How does a small antibody domain hold on to a surface where greasy side chains sit among charged and polar ones? That is the problem at this site on SKA complex subunit 1 from Neognathae birds, where helices, strands and loops bring aliphatic and aromatic groups close to lysine, arginine and amide side chains. A binder has to cover the first kind without stranding the second away from water.

The target sequence is: MKGRLTYDQINAVVQEINKAVVGKYKIMYQPLKSMSVPARNLYHRFMEEENKDTRGVFFIVEADIKEFTQLKLDKRFHSILNILRHCQRLREVRSSKLIRYVIC

The starting binder, a 120-residue nanobody, is: EVQLVESGGGLVQAGGSLRLSCAASGFTYSLFTMTWYRQAPGKEREWVAAILNDDGTRYADSVKGRFTISRDNSKNTVYLQMNSLKPEDTAVYYCNVRELLRDLGAERYWGQGTQVTVSS

Folding the sequences together gives this model.
């Protein structure tokens, strides 16, 4: 039964992605003066990743998943990500340098 | 379901002030933004200011220093204090909520808008 995904495996990834979005946006909205150096570095990356099309949505990139979760970005993870895209929980927005996962 | 009611628009002279309100009800949580947008006739809708839950704020460059977004959690009401108003601030102002659900769903809600007219 290699490669078969359970409902519990999918839900676990959903919870971790939710945690990553929350972690990112809590930092992104903090007053800059109150941030630690690591938080300010993340904040600057988040600002560089924003564009006019991302205001008004929640989005993350792969670096956010690495930063805020313990998920392994392996074949199983990418299979689950594809399911979430197919079920319209995520929308993939590609640019020349960056893939953004927009929460639908 | 989330319901949004804007108020506080009107006619004001340039240099004047207005305070917009957006009353929101029906949230469950976990993470949400409340955002003011505006749209002048013949123009695209423009992002103005946003507040995350009850913490941080962000502003468009065109309004920084003049507008202040704030929230009263006890009333689930967001305010936009607009000072030093200019004729170019004339627009319909819309309140928007974007909510992240626990199952990674995202909901978007709009109010009907309130007119702000700034005369010179």
């Amino acid at each position: 039964m290699k490669g078969r995904l359970t409902y519990d495996q999918i839900n676990a990834v959903v919870q971790e992605i939710n945690k990553a979005v929350v972690g990112k946006y809590k930092i992104m909205y903090q007053p800059l003066k109150s941030m630690s150096v690591p938080a300010r570095n993340l904040y600057h990356r988040f600002m560089e990743e924003e564009n006019k099309d991302t205001r008004g949505v929640f989005f993350i990139v792969e670096a956010d998943i690495k930063e805020f979760t313990q998920l392994k970005l392996d074949k199983r993870f990418h299979s689950i990500l594809n399911i979430l895209r197919h079920c319209q929980r995520l929308r993939e927005v590609r640019s020349s340098k960056l893939i953004r996962y927009v929460i639908c | 379901e989330v319901q949004l009611v804007e108020s506080g628009g009107g006619l004001v002279q340039a240099g004047g002030s207005l305070r917009l309100s957006c009353a929101a009800s029906g949230f469950t949580y976990s993470l949400f933004t409340m955002t003011w947008y505006r749209q002048a006739p013949g123009k695209e809708r423009e992002w103005v200011a946003a507040i995350l839950n009850d913490d941080g704020t962000r502003y468009a460059d065109s309004v920084k220093g003049r507008f202040t977004i704030s929230r009263d959690n006890s009333k689930n009401t967001v305010y936009l204090q607009m000072n030093s108003l200019k004729p170019e601030d004339t627009a319909v102002y819309y309140c928007n909520v974007r909510e992240l659900l626990r199952d990674l769903g995202a909901e978007r809600y709009w109010g009907q808008g309130t007119q702000v007219t700034v005369s010179s």

Residues are numbered sequentially along each chain, without an antibody numbering scheme. All structures and binding effects here come from computation, and none has been measured. Every mutation is in the binder, and each variant is built on and compared with the current lead, initially the starting design.

We begin in CDR2 with Leu52Thr, at a leucine that rests against the target's Tyr25, Lys26 and Tyr29. Predicted affinity turns out lower. Threonine keeps only Tyr29, so it is probably too short and polar to cover this stretch of helix.

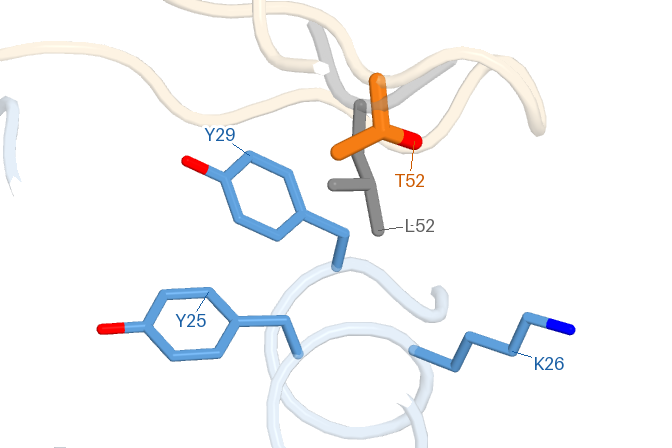
Leu52Thr beside the target's Tyr25, Lys26 and Tyr29, with the old side chain gray, the new one orange and target residues blue. Here and below, any dashes link polar atoms that lie close in one sampled model; the discussion ignores those that don't recur across predictions.

Leu100Gly removes a CDR3 side chain that nestles against the target's Val21, Phe58 and Ile103. The glycine form is predicted to perform far worse than the current lead, and no reliable bound structure emerges. Losing the leucine likely leaves a hydrophobic patch uncovered and loosens the loop.

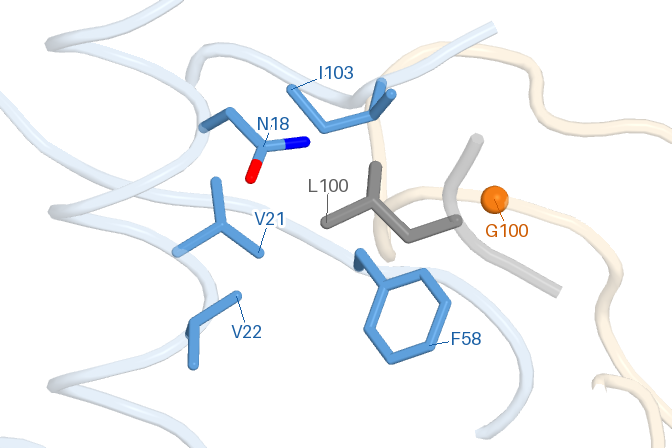
Leu100Gly overlaid on the earlier pose, near the target's Val21, Phe58 and Ile103.

Ala106Phe alters a CDR3 residue that touches the target's Ile103 and Cys104 and makes a backbone-to-backbone hydrogen bond with the latter. In predicted binding, it makes the binder far inferior to the current lead. Its placement becomes uncertain, perhaps because backbones this close leave no room for a ring.

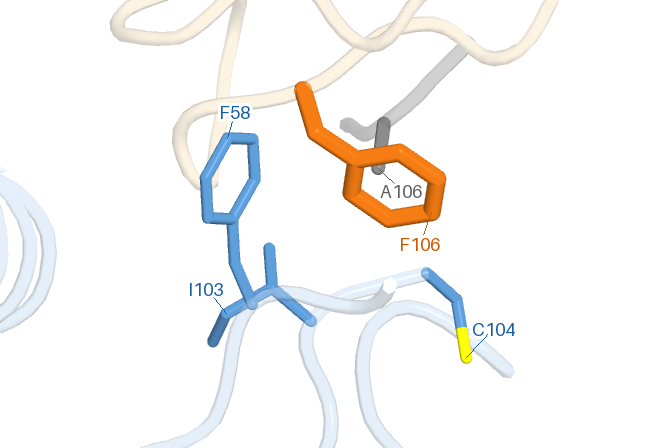
Ala106Phe with the target's Phe58, Ile103 and Cys104.

Gly56Leu and Arg98Tyr come together. The binder's Gly56 grazes the target's Tyr29, while Arg98 lies on the target's Val57 and Phe58 and hydrogen-bonds to the backbone of the target's own Gly56. Think of the pair as a predicted downgrade. With no trustworthy pose, either added bulk at the glycine or a poorly fitting tyrosine could be responsible.

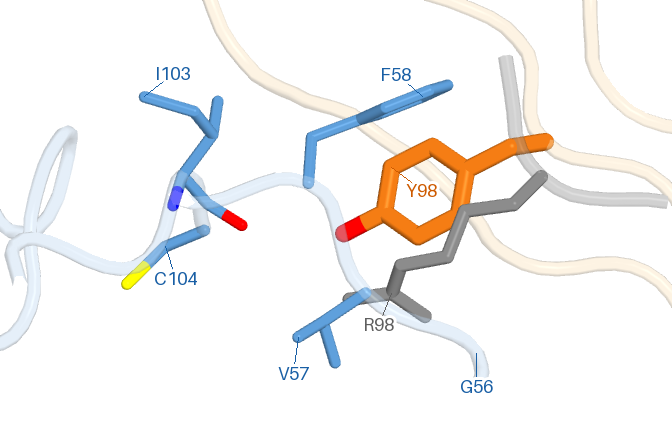
Arg98Tyr overlaid on the earlier pose, near the target's Gly56, Val57 and Phe58.

Leu52Phe and Gly56Glu change two CDR2 residues, the leucine on the target's Tyr25, Lys26 and Tyr29 and the glycine at the edge of Tyr29. They render the binder much less potent in the prediction, with no settled binding mode. Crowding around the target's tyrosine is plausible, but the two effects cannot be separated.

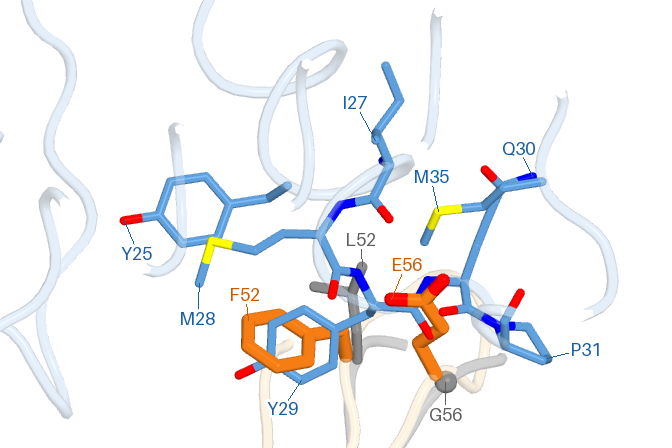
Leu52Phe and Gly56Glu overlaid on the earlier pose, near the target's Tyr25, Met28 and Tyr29.

Arg98Ile returns to the arginine that lies on the target's Val57 and Phe58 and bonds to its Gly56 backbone. With isoleucine in place, the binder is predicted to outperform the current lead by a wide margin, and it becomes the new lead. The hydrogen bond is gone, but the packing remains. A compact hydrocarbon probably suits these nonpolar neighbors better than a flexible, charged side chain that is costly to pull out of water.

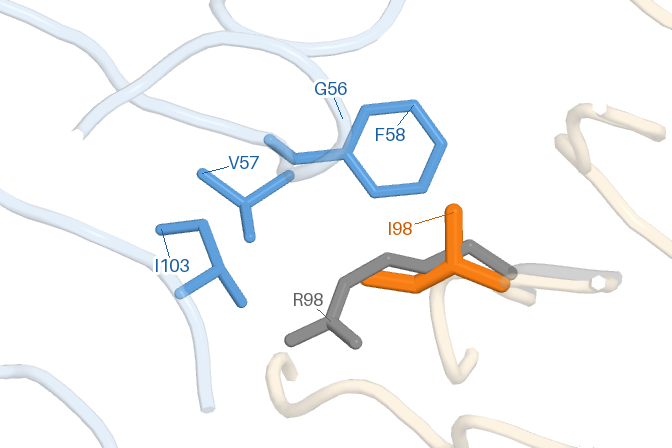
Arg98Ile with the target's Gly56, Val57, Phe58 and Ile103.

Next are Arg58Leu and Gly105Leu. The binder's Arg58 touches the target's Met28, Tyr29 and Met47 and forms a salt bridge with Glu50, though it also sits near the like-charged Arg55. Gly105 just brushes the target's Ile103 and Cys104. Computed affinity is essentially unchanged, so the lead stays.

Leu58 now meets the target's Glu50 and Arg55, and Leu105 its Arg89. Contacts with the target's Lys26 and Tyr29 also shift, with the binder's Leu31 and Phe32 gaining and its Thr33, Ala50 and Leu52 losing. Relief from charge repulsion and the new packing may offset the lost salt bridge.

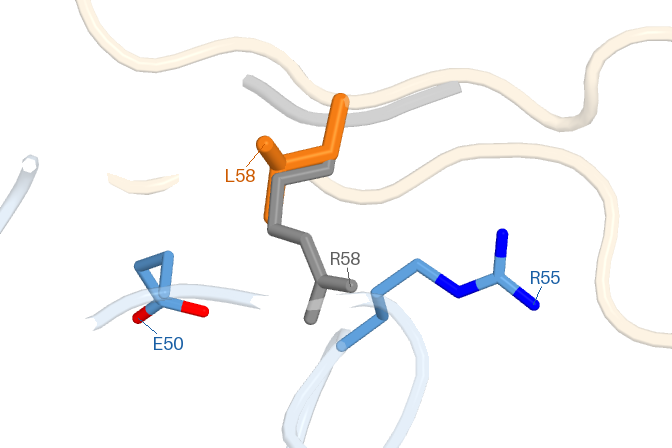
Arg58Leu by the target's Glu50 and Arg55, with the old binder overlaid on the new pose.

Arg102Tyr and Arg108Ile replace two CDR3 arginines. The first skims the target's Gln15 and Asn18, and the second now hydrogen-bonds to the target's Gly56 backbone. This form is expected to perform far worse than the current lead, and it cannot be placed with confidence. Isoleucine's side chain cannot make that bond, although the tyrosine or the loss of positive charge may matter too.

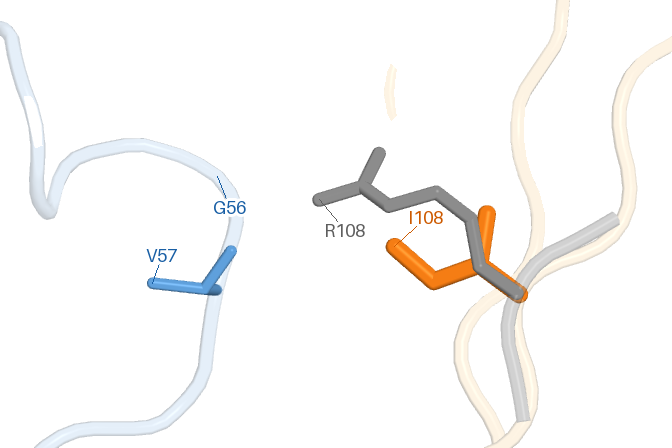
Arg108Ile overlaid on the earlier pose, near the target's Gly56 and Val57.

Asp55Thr changes a CDR2 residue with no consistent target contact. For predicted binding, it leaves the binder on par with the current lead and is not kept. Threonine finds no steady partner either, and a new contact between the binder's Leu104 and the target's Val14 brings no evident benefit.

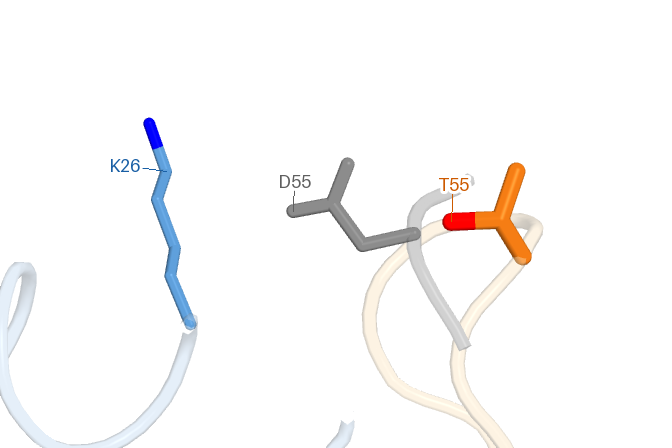
Asp55Thr with the target's Lys26.

Leu52Ala is paired with Leu101Gln. Leu52 covers the target's Tyr25, Lys26 and Tyr29, while Leu101 hydrogen-bonds through its backbone to the target's Asn18. Consider this a large predicted downgrade. Gln101 keeps the bond, but Ala52 reaches only Tyr29. The binder's Thr33 and Leu100 also lose the target's Phe58 and Ile103, respectively, while Leu104 gains the target's Val14. The shrunken side chain at 52 echoes the threonine result, though glutamine may contribute.

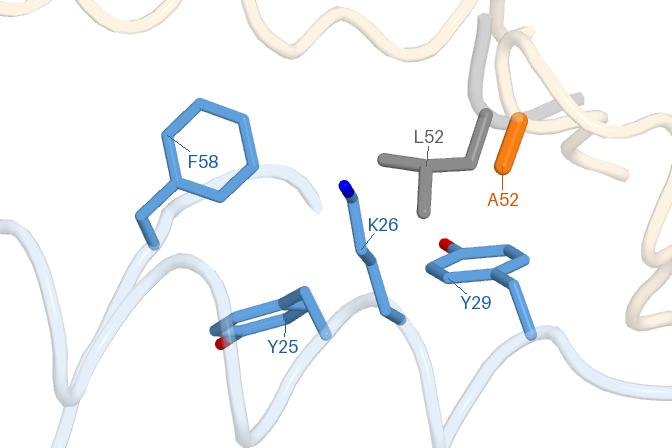
Leu52Ala with the target's Tyr25, Lys26, Tyr29 and Phe58.

Arg102Lys swaps one positive side chain for another, in light contact with the target's Gln15 and Asn18. The binder is predicted to be neither more nor less potent, and the arginine stays. Lysine makes the same glancing contacts, suggesting that arginine's particular head group is not needed here.

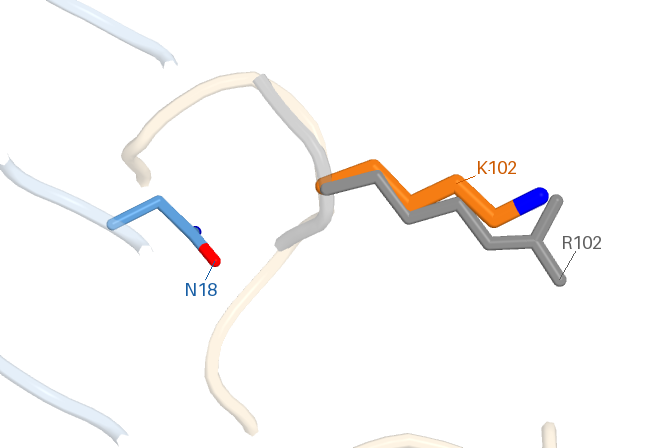
Arg102Lys with the target's Asn18.

In CDR1, Leu31Phe enlarges a residue that sits on the target's Val22 and Phe58. With it in place, the binder outperforms the current lead in the prediction and takes over. The ring keeps both partners and extends to the target's Tyr25 and Lys26, likely burying more nonpolar surface along the helix.

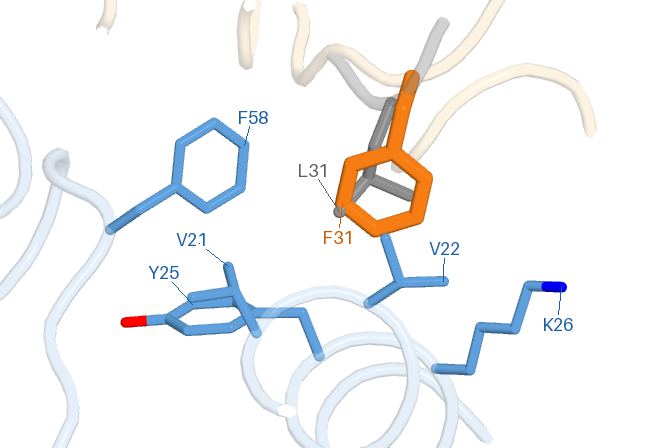
Leu31Phe with the target's Val22, Tyr25, Lys26 and Phe58.

Leu100Gln revisits the leucine on the target's Val21, Phe58 and Ile103. Modelled affinity turns out much lower, with no dependable pose. Glutamine is roughly leucine's size, so this result and the glycine one together suggest that the spot needs hydrophobic character as well as bulk.

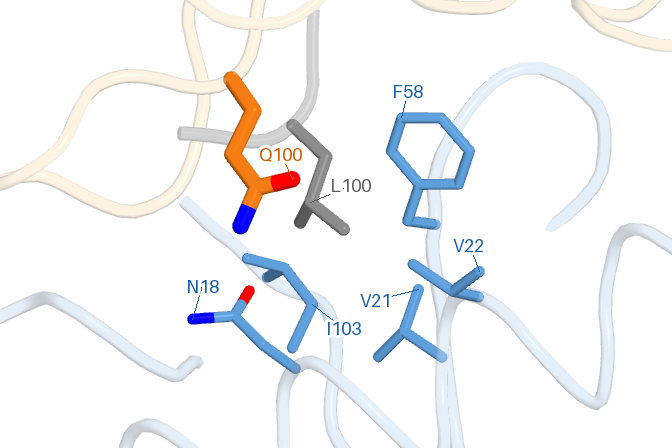
Leu100Gln overlaid on the earlier pose, near the target's Val21, Phe58 and Ile103.

Thr33Val arrives with Leu104Tyr. Thr33 touches the target's Tyr29 and Phe58, and Leu104 lies among the target's Val14, Ile17, Asn18, Leu90 and Ile103. This form is predicted to perform better than the current lead, and both mutations are carried forward.

Val33 keeps the same aromatic partners, with a methyl in place of a hydroxyl. Tyr104 trades the target's Asn18 and Leu90 for Leu84 and Arg89, and hydrogen-bonds with Arg89 through both its backbone and its side chain. The binder's Leu100 also gains contact with the target's Asn18, and Asp103 a backbone bond to the target's Gln15. Both substitutions make chemical sense, but neither is tested alone.

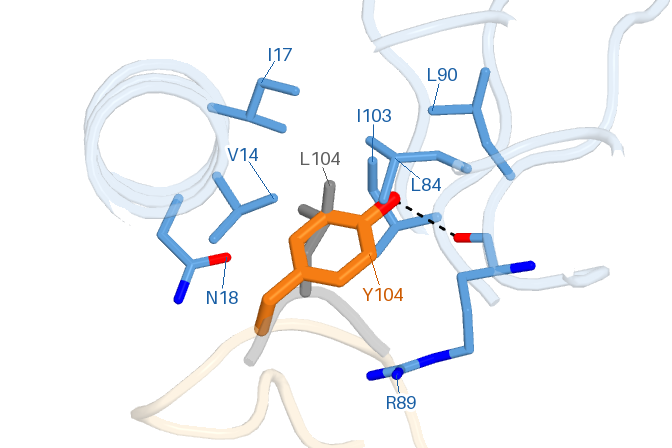
Leu104Tyr among the target's Val14, Ile17, Leu84, Arg89 and Ile103.

Ile51Leu rearranges a CDR2 side chain that hardly reaches the target's Tyr29. In terms of predicted binding, it makes the binder far inferior to the current lead, and the pose becomes uncertain. The contacts do not explain this. Position 51 usually points into a nanobody's core, so altered support for the loop is one possibility.

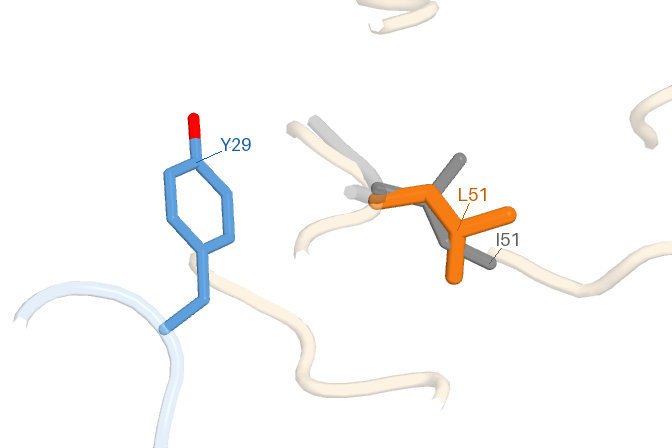
Ile51Leu overlaid on the earlier pose, near the target's Tyr29.

Asp103Glu lengthens a CDR3 residue whose backbone hydrogen-bonds to the target's Gln15. Think of it as neutral for predicted binding, so the lead is unchanged. Glutamate keeps both the charge and the bond, which does not directly involve the side chain.

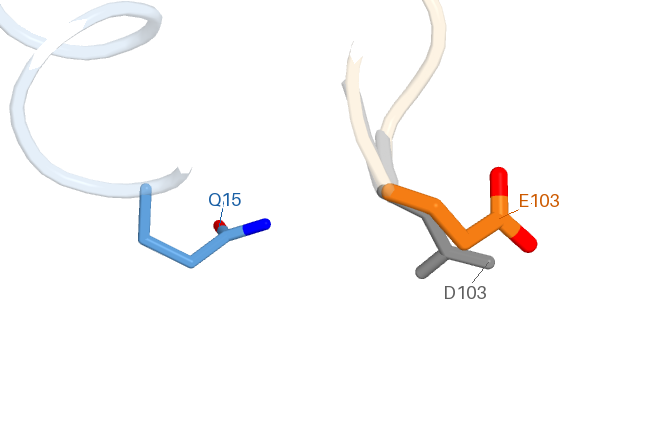
Asp103Glu with the target's Gln15.

Phe31Met and Leu101Lys replace the ring on the target's Val22, Tyr25, Lys26 and Phe58, and the leucine whose backbone bonds to the target's Asn18. They render the binder much less potent in the prediction, with no convincing pose. Methionine may cover less of the helix, or the added charge at 101 may be unwelcome.

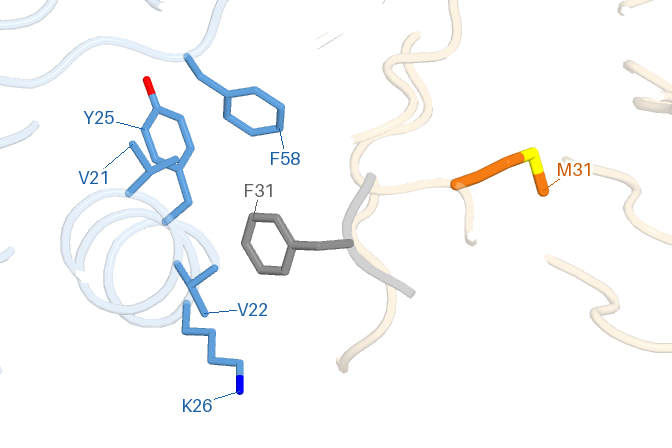
Phe31Met overlaid on the earlier pose, near the target's Val22, Tyr25, Lys26 and Phe58.

Glu99Tyr comes with Arg102His. Glu99 scarcely meets the target's Phe58, while the backbone of Arg102 now hydrogen-bonds to the target's Gln15 and Asn18. With both in place, the binder is predicted to fall far short of the current lead. Tyr99 has no steady partner, His102 only grazes Asn18, and the binder's Asp103 loses its bond to Gln15. Either mutation could have shifted the loop away from these hydrogen bonds.

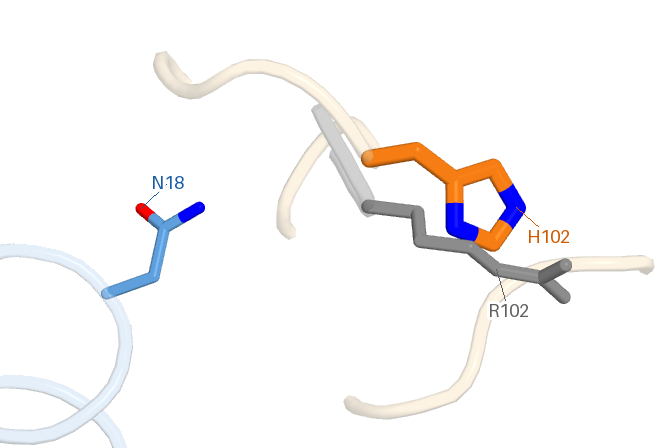
Arg102His with the target's Asn18.

Leu52Phe appears again, this time with Glu99Ile. Leu52 now rests on the target's Lys26 and Tyr29, and Glu99 is at the fringe of the target's Phe58. Predicted affinity turns out much lower, and no reliable complex emerges. Each position has featured in other poor combinations, so both remain suspects.

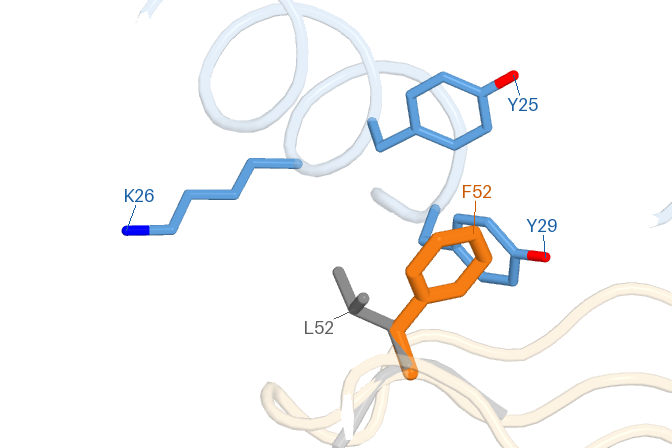
Leu52Phe overlaid on the earlier pose, near the target's Tyr25, Lys26 and Tyr29.

The best design overall carries Leu31Phe, Thr33Val, Arg98Ile and Leu104Tyr. It is predicted to bind far better than the starting nanobody, with a confidently modelled interface.

Its sequence is: EVQLVESGGGLVQAGGSLRLSCAASGFTYSFFVMTWYRQAPGKEREWVAAILNDDGTRYADSVKGRFTISRDNSKNTVYLQMNSLKPEDTAVYYCNVIELLRDYGAERYWGQGTQVTVSS

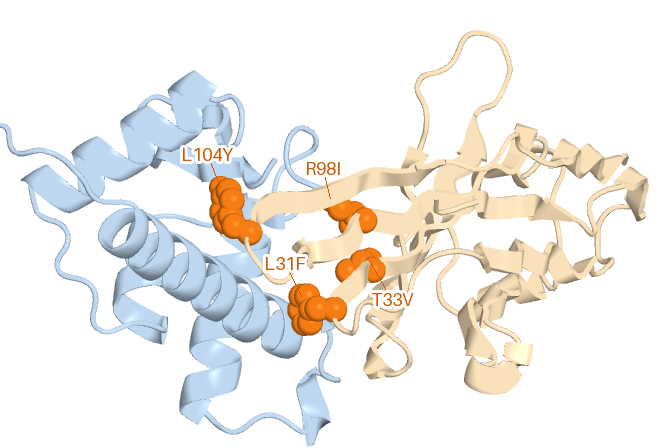
The final complex, with the target pale blue, the binder pale orange and side chains that differ from the start shown as orange spheres.

So what does this target want? The predictions favor nonpolar cover around its Phe58, supplied by an aromatic ring at binder position 31, a compact hydrophobe such as isoleucine at 98, and leucine at 100. Leucine also suits position 52, against the target's Lys26 and Tyr29. Valine at 33 and tyrosine at 104 are favored as a pair, the tyrosine combining packing with hydrogen bonds to the target's Arg89.

Around that core, the favored design keeps backbone hydrogen bonds from binder residues 101 to 103 to the target's Gln15 and Asn18, and a small residue at 106, whose backbone pairs with the target's Cys104. There is some freedom in the binder at Asp55, and for like-charged swaps at 102 and 103.

The predictions argue against shrinking the binder's Leu52 or Leu100, making either polar, putting a ring at 106, or exchanging Ile51 for leucine. Replacing its Gly56, Glu99, Leu101 or Arg108, or putting a ring at 52 or 102, also looks risky, though that evidence comes only from paired mutations.